The target was the M10 family metallopeptidase C-terminal domain-containing protein from Proteus mirabilis.

Target sequence: AGEGDDEIYLGTGTHHVTGGQGNDTFKFFCYDGIESNSSIYDFEKKSDKLIILNRDYKEIDVLKLKPVDKLSGNKNEISLNHDNQANKTIIEISTSHNNNKSHIHIETVGIFNYDDLFAV

Starting nanobody, numbered sequentially: EVQLQASGGGLVQPGGSLRLSCAASGIIVSRYFMSWYRQAPGKQREVVATIFTDGQTIYQDSVEGRFTISRDMAKNTVYLQMNSLKPEDTAVYFCNAIVEGGKAENYWGQGTQVTVSS

All structures and effects on binding described here were computed, not measured.

## Design 1: K103H

K103H in the binder's CDR3 was predicted to be harmful. The lysine had lain against target D6 and formed a salt bridge with it. Histidine is shorter and mostly uncharged, so it probably could not maintain that pairing, though the variant's position on the target was uncertain.

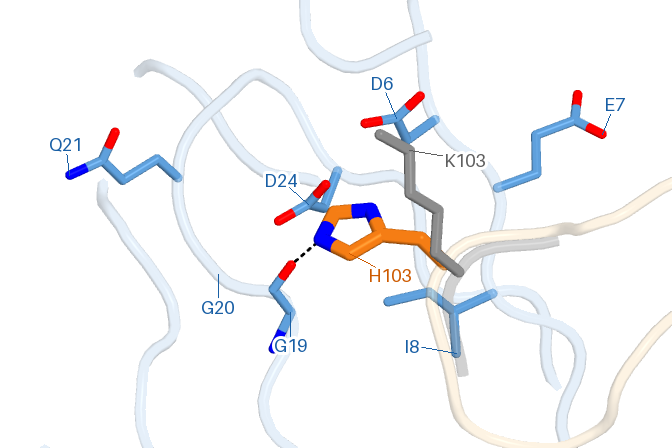
K103H near target D6 and E7, with the old side chain gray, the new one orange and target residues blue. Dashes in these pictures mark polar contacts in a single prediction; a bond that most other predictions lack is treated as absent in the text.

## Design 2: F52M

With F52M in CDR2, predicted affinity was lower. The phenylalanine had rested on target G11, F29 and I34. No reliable complex emerged with methionine, which is hydrophobic but may be too flexible to replace a flat ring.

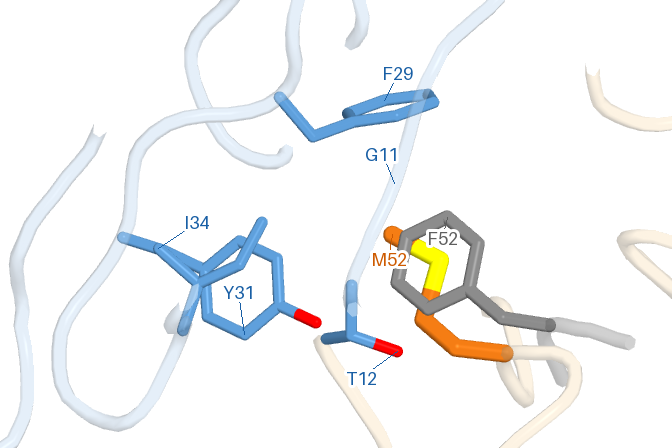
F52M beside target G11, F29 and I34.

## Design 3: E100I

The CDR3 change E100I was predicted to be damaging. The glutamate had hydrogen-bonded to the target's G11 backbone and to H15, which it also leaned against. Isoleucine's side chain can make neither bond, a likely reason the binding mode became uncertain.

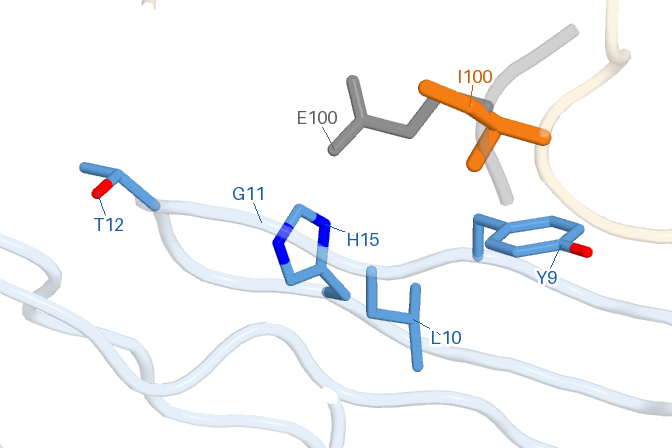
E100I near target G11 and H15.

## Design 4: E100L

E100L also lowered predicted affinity, leaving no dependable placement. Leucine branches farther from the backbone than isoleucine but is equally unable to hydrogen-bond to target G11 or H15. Missing polarity therefore seemed a better explanation than branching.

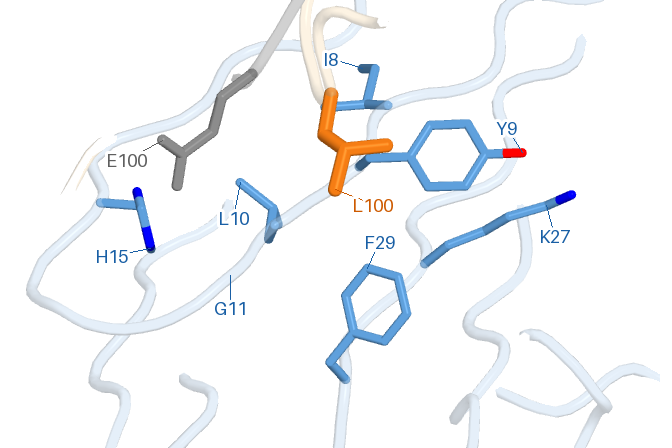
E100L laid onto the parent's pose, near target G11 and H15.

## Design 5: F52H

F52H was predicted to be harmful, and the complex was poorly defined. Histidine kept a ring, but a smaller, more polar one that presumably suited the hydrophobic surface of target F29 and I34 less well.

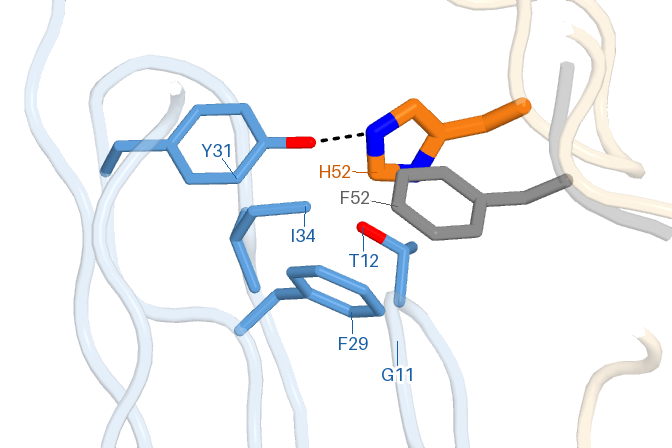
F52H with target G11, F29 and I34.

## Design 6: F33Y and D54K

Combining F33Y in CDR1 with D54K in CDR2 gave lower predicted affinity. Binder F33 had covered target Y9, L10, G11 and F29, while D54 had hydrogen-bonded to target T12. The added hydroxyl or the reversed charge could have been responsible, and the unreliable model did not distinguish them.

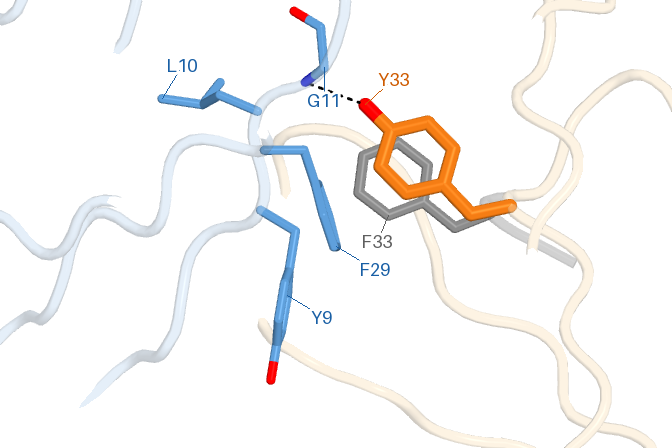
F33Y near target Y9, L10, G11 and F29.

## Design 7: F33L and Q56G

With F33L and the CDR2 change Q56G, predicted affinity was much higher, and this became the parent sequence. Leucine retained only the contact with target F29, and glycine hardly reached target T12, where the glutamine had rested. Binder D54 now lay against T12, while E100 lost its hydrogen bond to target H15.

Smaller side chains may have let the surfaces settle together, but the contacts did not clearly explain the gain, and neither change was tested alone.

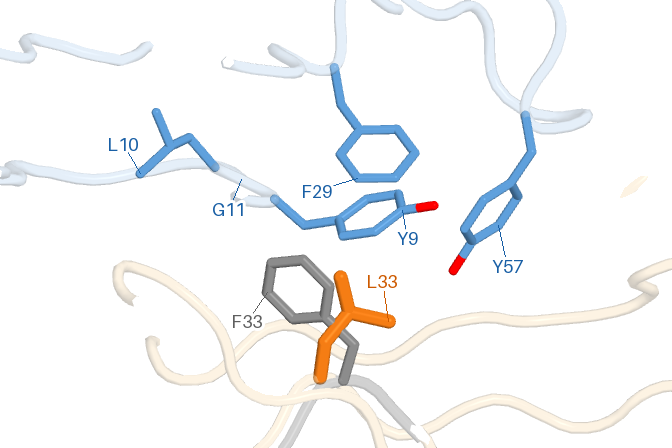
F33L near target Y9, L10, G11 and F29.

## Design 8: G101Y

G101Y in CDR3 was predicted to be severely damaging. The glycine had formed a backbone-to-backbone hydrogen bond with target Y9. Such a close approach probably left little room for a side chain, and the tyrosine variant could not be placed reliably.

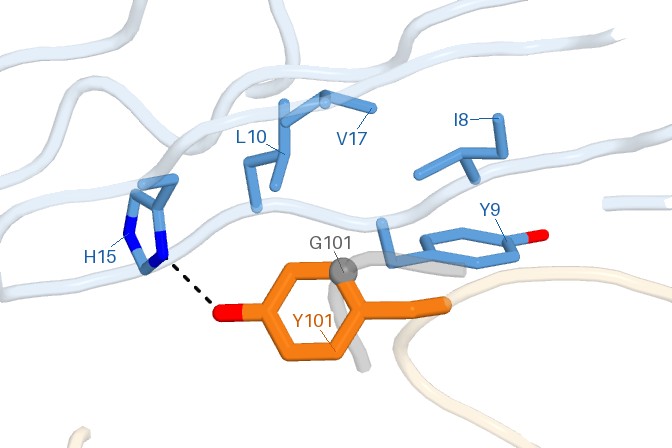
G101Y among target I8, Y9, L10 and H15.

## Design 9: L33I and F52W

Predicted affinity fell sharply with L33I and F52W, and the binding mode was unresolved. Both original residues had touched target F29, with F52 also reaching G11 and I34. Isoleucine's branching near the backbone or tryptophan's bulk may have spoiled this shared fit.

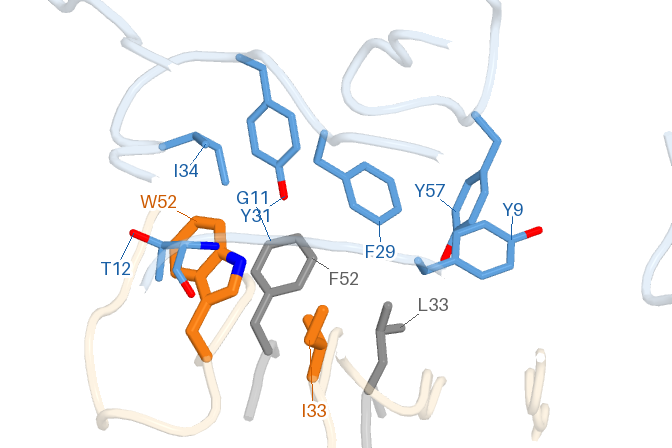
L33I and F52W around target G11, F29 and I34.

## Design 10: F52S and K103R

F52S together with K103R was predicted to be very harmful, yielding no trustworthy complex. Serine removed the ring that had covered target G11, F29 and I34, whereas arginine kept a charge that could pair with target D6. Earlier results made the lost ring a plausible cause, without clearing arginine.

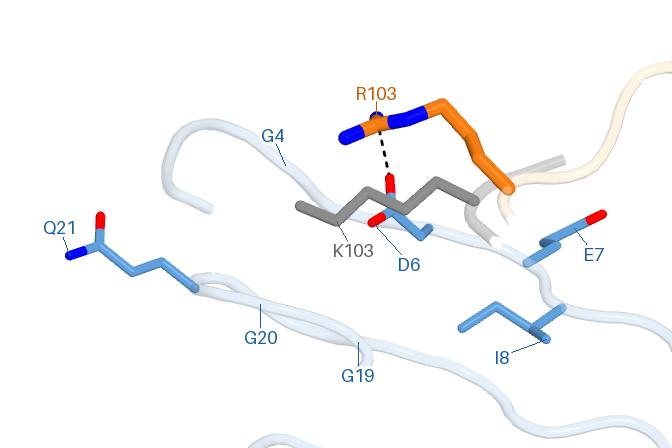
K103R near target D6 and E7.

## Design 11: S35A

The CDR1 change S35A was predicted to be advantageous and was carried into the parent sequence. Serine had hydrogen-bonded to target Y57, which alanine only grazed. Binder T50 also bonded to Y57, so the serine hydroxyl may have been redundant and costly to bury.

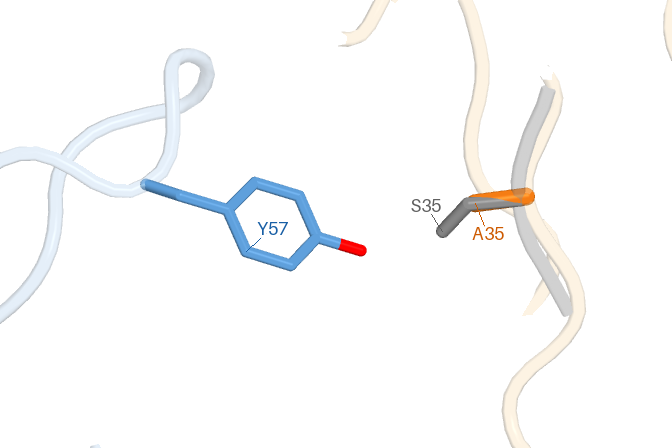
S35A beside target Y57.

## Design 12: D54T

D54T was predicted to be tolerated, with essentially no change, and was not retained. Aspartate had rested on target T12 and hydrogen-bonded to both it and the G13 backbone. Threonine kept only the T12 bond, while binder F52 gained contact with target I34. A negative charge here appeared dispensable.

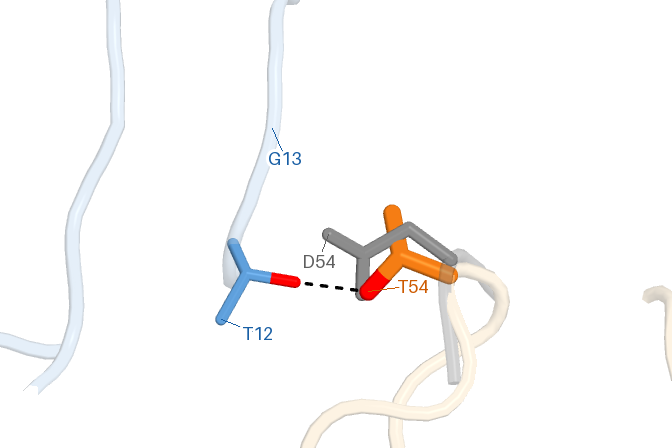
D54T next to target T12 and G13.

## Design 13: L33Q and G101A

The pair L33Q and G101A gave far lower predicted affinity and an uncertain complex. Glutamine put a polar group where leucine had met target F29, and alanine added a methyl where the binder backbone had bonded to target Y9. Either could have disrupted the fit.

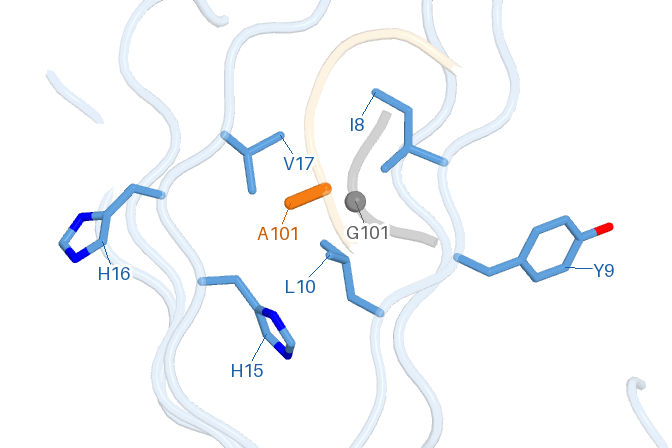
G101A near target I8, Y9 and L10.

## Design 14: E100T

E100T was predicted to be strongly damaging, with no dependable binding mode. In the parent sequence, glutamate still bonded to the target's G11 backbone and lay against H15. Threonine is polar but short and neutral, suggesting that this position needed glutamate's reach or charge as well.

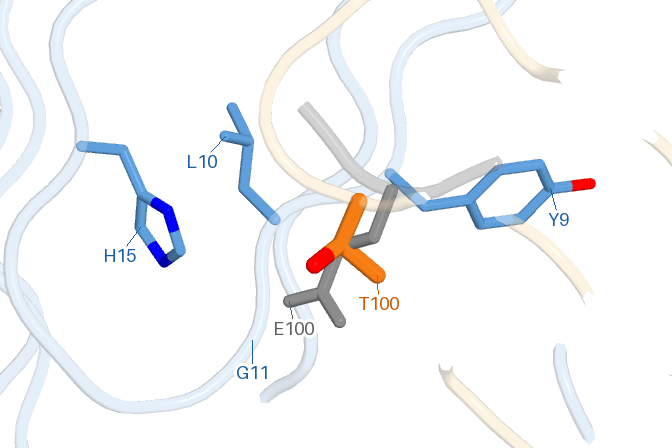
E100T near target G11 and H15.

## Design 15: F52Y and E100S

Predicted affinity was much lower with F52Y and E100S, and the placement was unreliable. Tyrosine added a hydroxyl to the ring that had contacted target G11, T12 and F29. Serine, like threonine, probably fell short of the G11 backbone and H15, so tyrosine's own effect remained unknown.

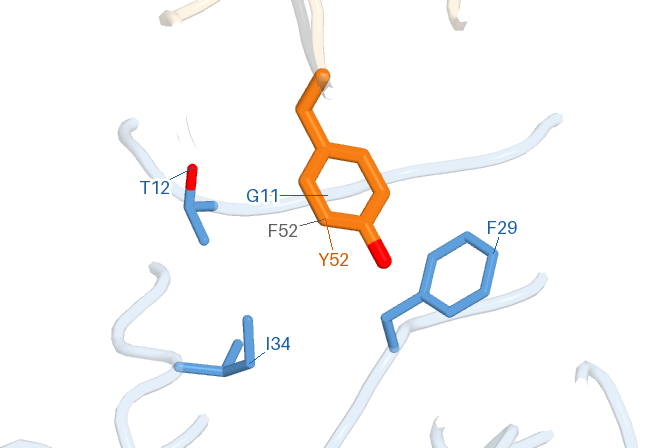
F52Y laid onto the parent's pose, near target G11, T12 and F29.

## Design 16: T50Y and I58P

T50Y and I58P, both in CDR2, were together predicted to be highly harmful. Threonine had hydrogen-bonded to target Y57, and isoleucine had sat against target F29, I34 and R55. The complex became ill-defined, perhaps because tyrosine crowded Y57 or proline distorted the binder's backbone.

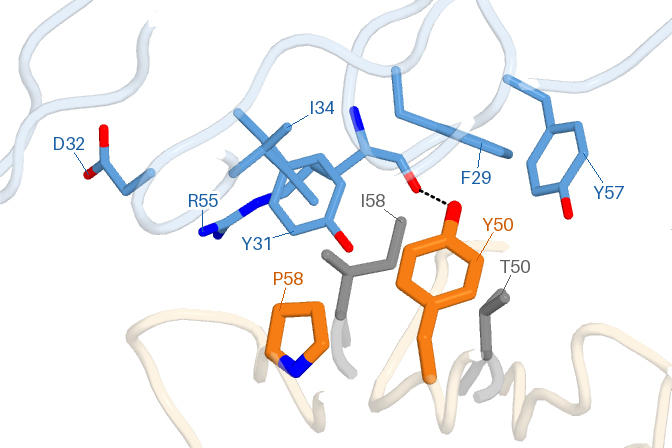
T50Y and I58P near target F29, I34, R55 and Y57.

## Design 17: V29F

V29F in the binder's CDR1 was predicted to be helpful and joined the parent sequence. Neither valine nor phenylalanine made lasting contact with the target, and binder L33 lost its contact with target F29. The contacts did not explain the gain, though better packing within the nanobody was one possibility.

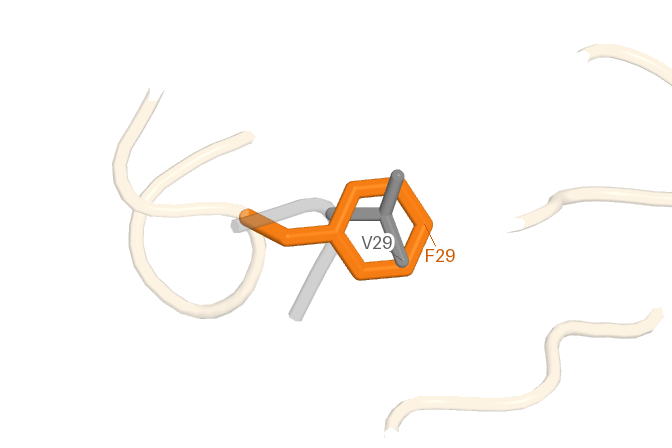
V29F, with no target residue close enough to be drawn.

## Design 18: I58V

I58V lowered predicted affinity. Isoleucine had spanned target F29, Y31, I34 and R55, but valine reached only Y31 and R55. Binder D61 also stopped resting against R55. The missing methyl group apparently mattered for reaching the hydrophobic F29 and I34.

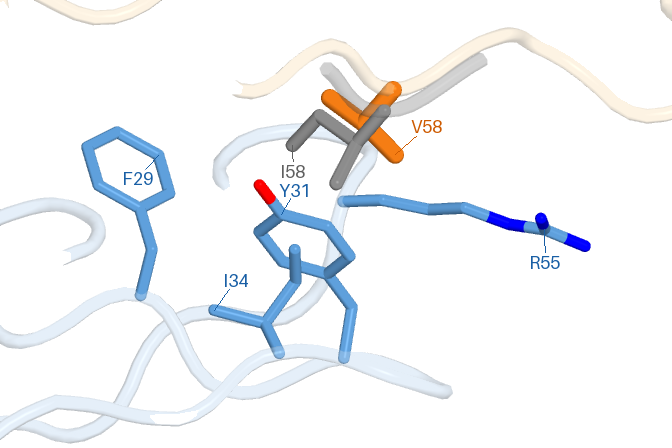
I58V among target F29, Y31, I34 and R55.

## What the target wants

The best sequence was design 17, carrying V29F, F33L, S35A and Q56G. Its interface was confidently modelled, and its predicted affinity was much higher than at the start.

Final sequence: EVQLQASGGGLVQPGGSLRLSCAASGIIFSRYLMAWYRQAPGKQREVVATIFTDGGTIYQDSVEGRFTISRDMAKNTVYLQMNSLKPEDTAVYFCNAIVEGGKAENYWGQGTQVTVSS

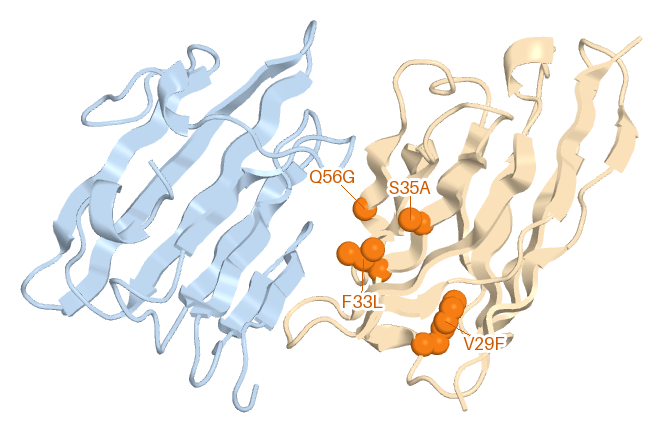
The final complex, with the target pale blue, the binder pale orange and the changed side chains as orange spheres.

The predictions favored a CDR3 running closely along the target's D6 to Y9 strand. Binder G101 and A104 supplied backbone hydrogen bonds, lysine at 103 paired with target D6, and glutamate at 100 reached the target's G11 backbone and H15.

In CDR2, they favored phenylalanine at 52 and isoleucine at 58 over the hydrophobic patch around target F29, with a small polar residue at 54 bonding to target T12. Binder V47 and T50 met target Y57, D61 and E64 formed salt bridges with target R55, and I98 rested on target Y9, although none of these was changed alone.

Away from these anchors, the predictions preferred alanine at binder position 35, phenylalanine at 29, and leucine at 33 combined with glycine at 56. They argued against hydrophobic or short residues at 100, bulk at 101, histidine at 103, methionine or histidine at 52, and a shorter side chain at 58.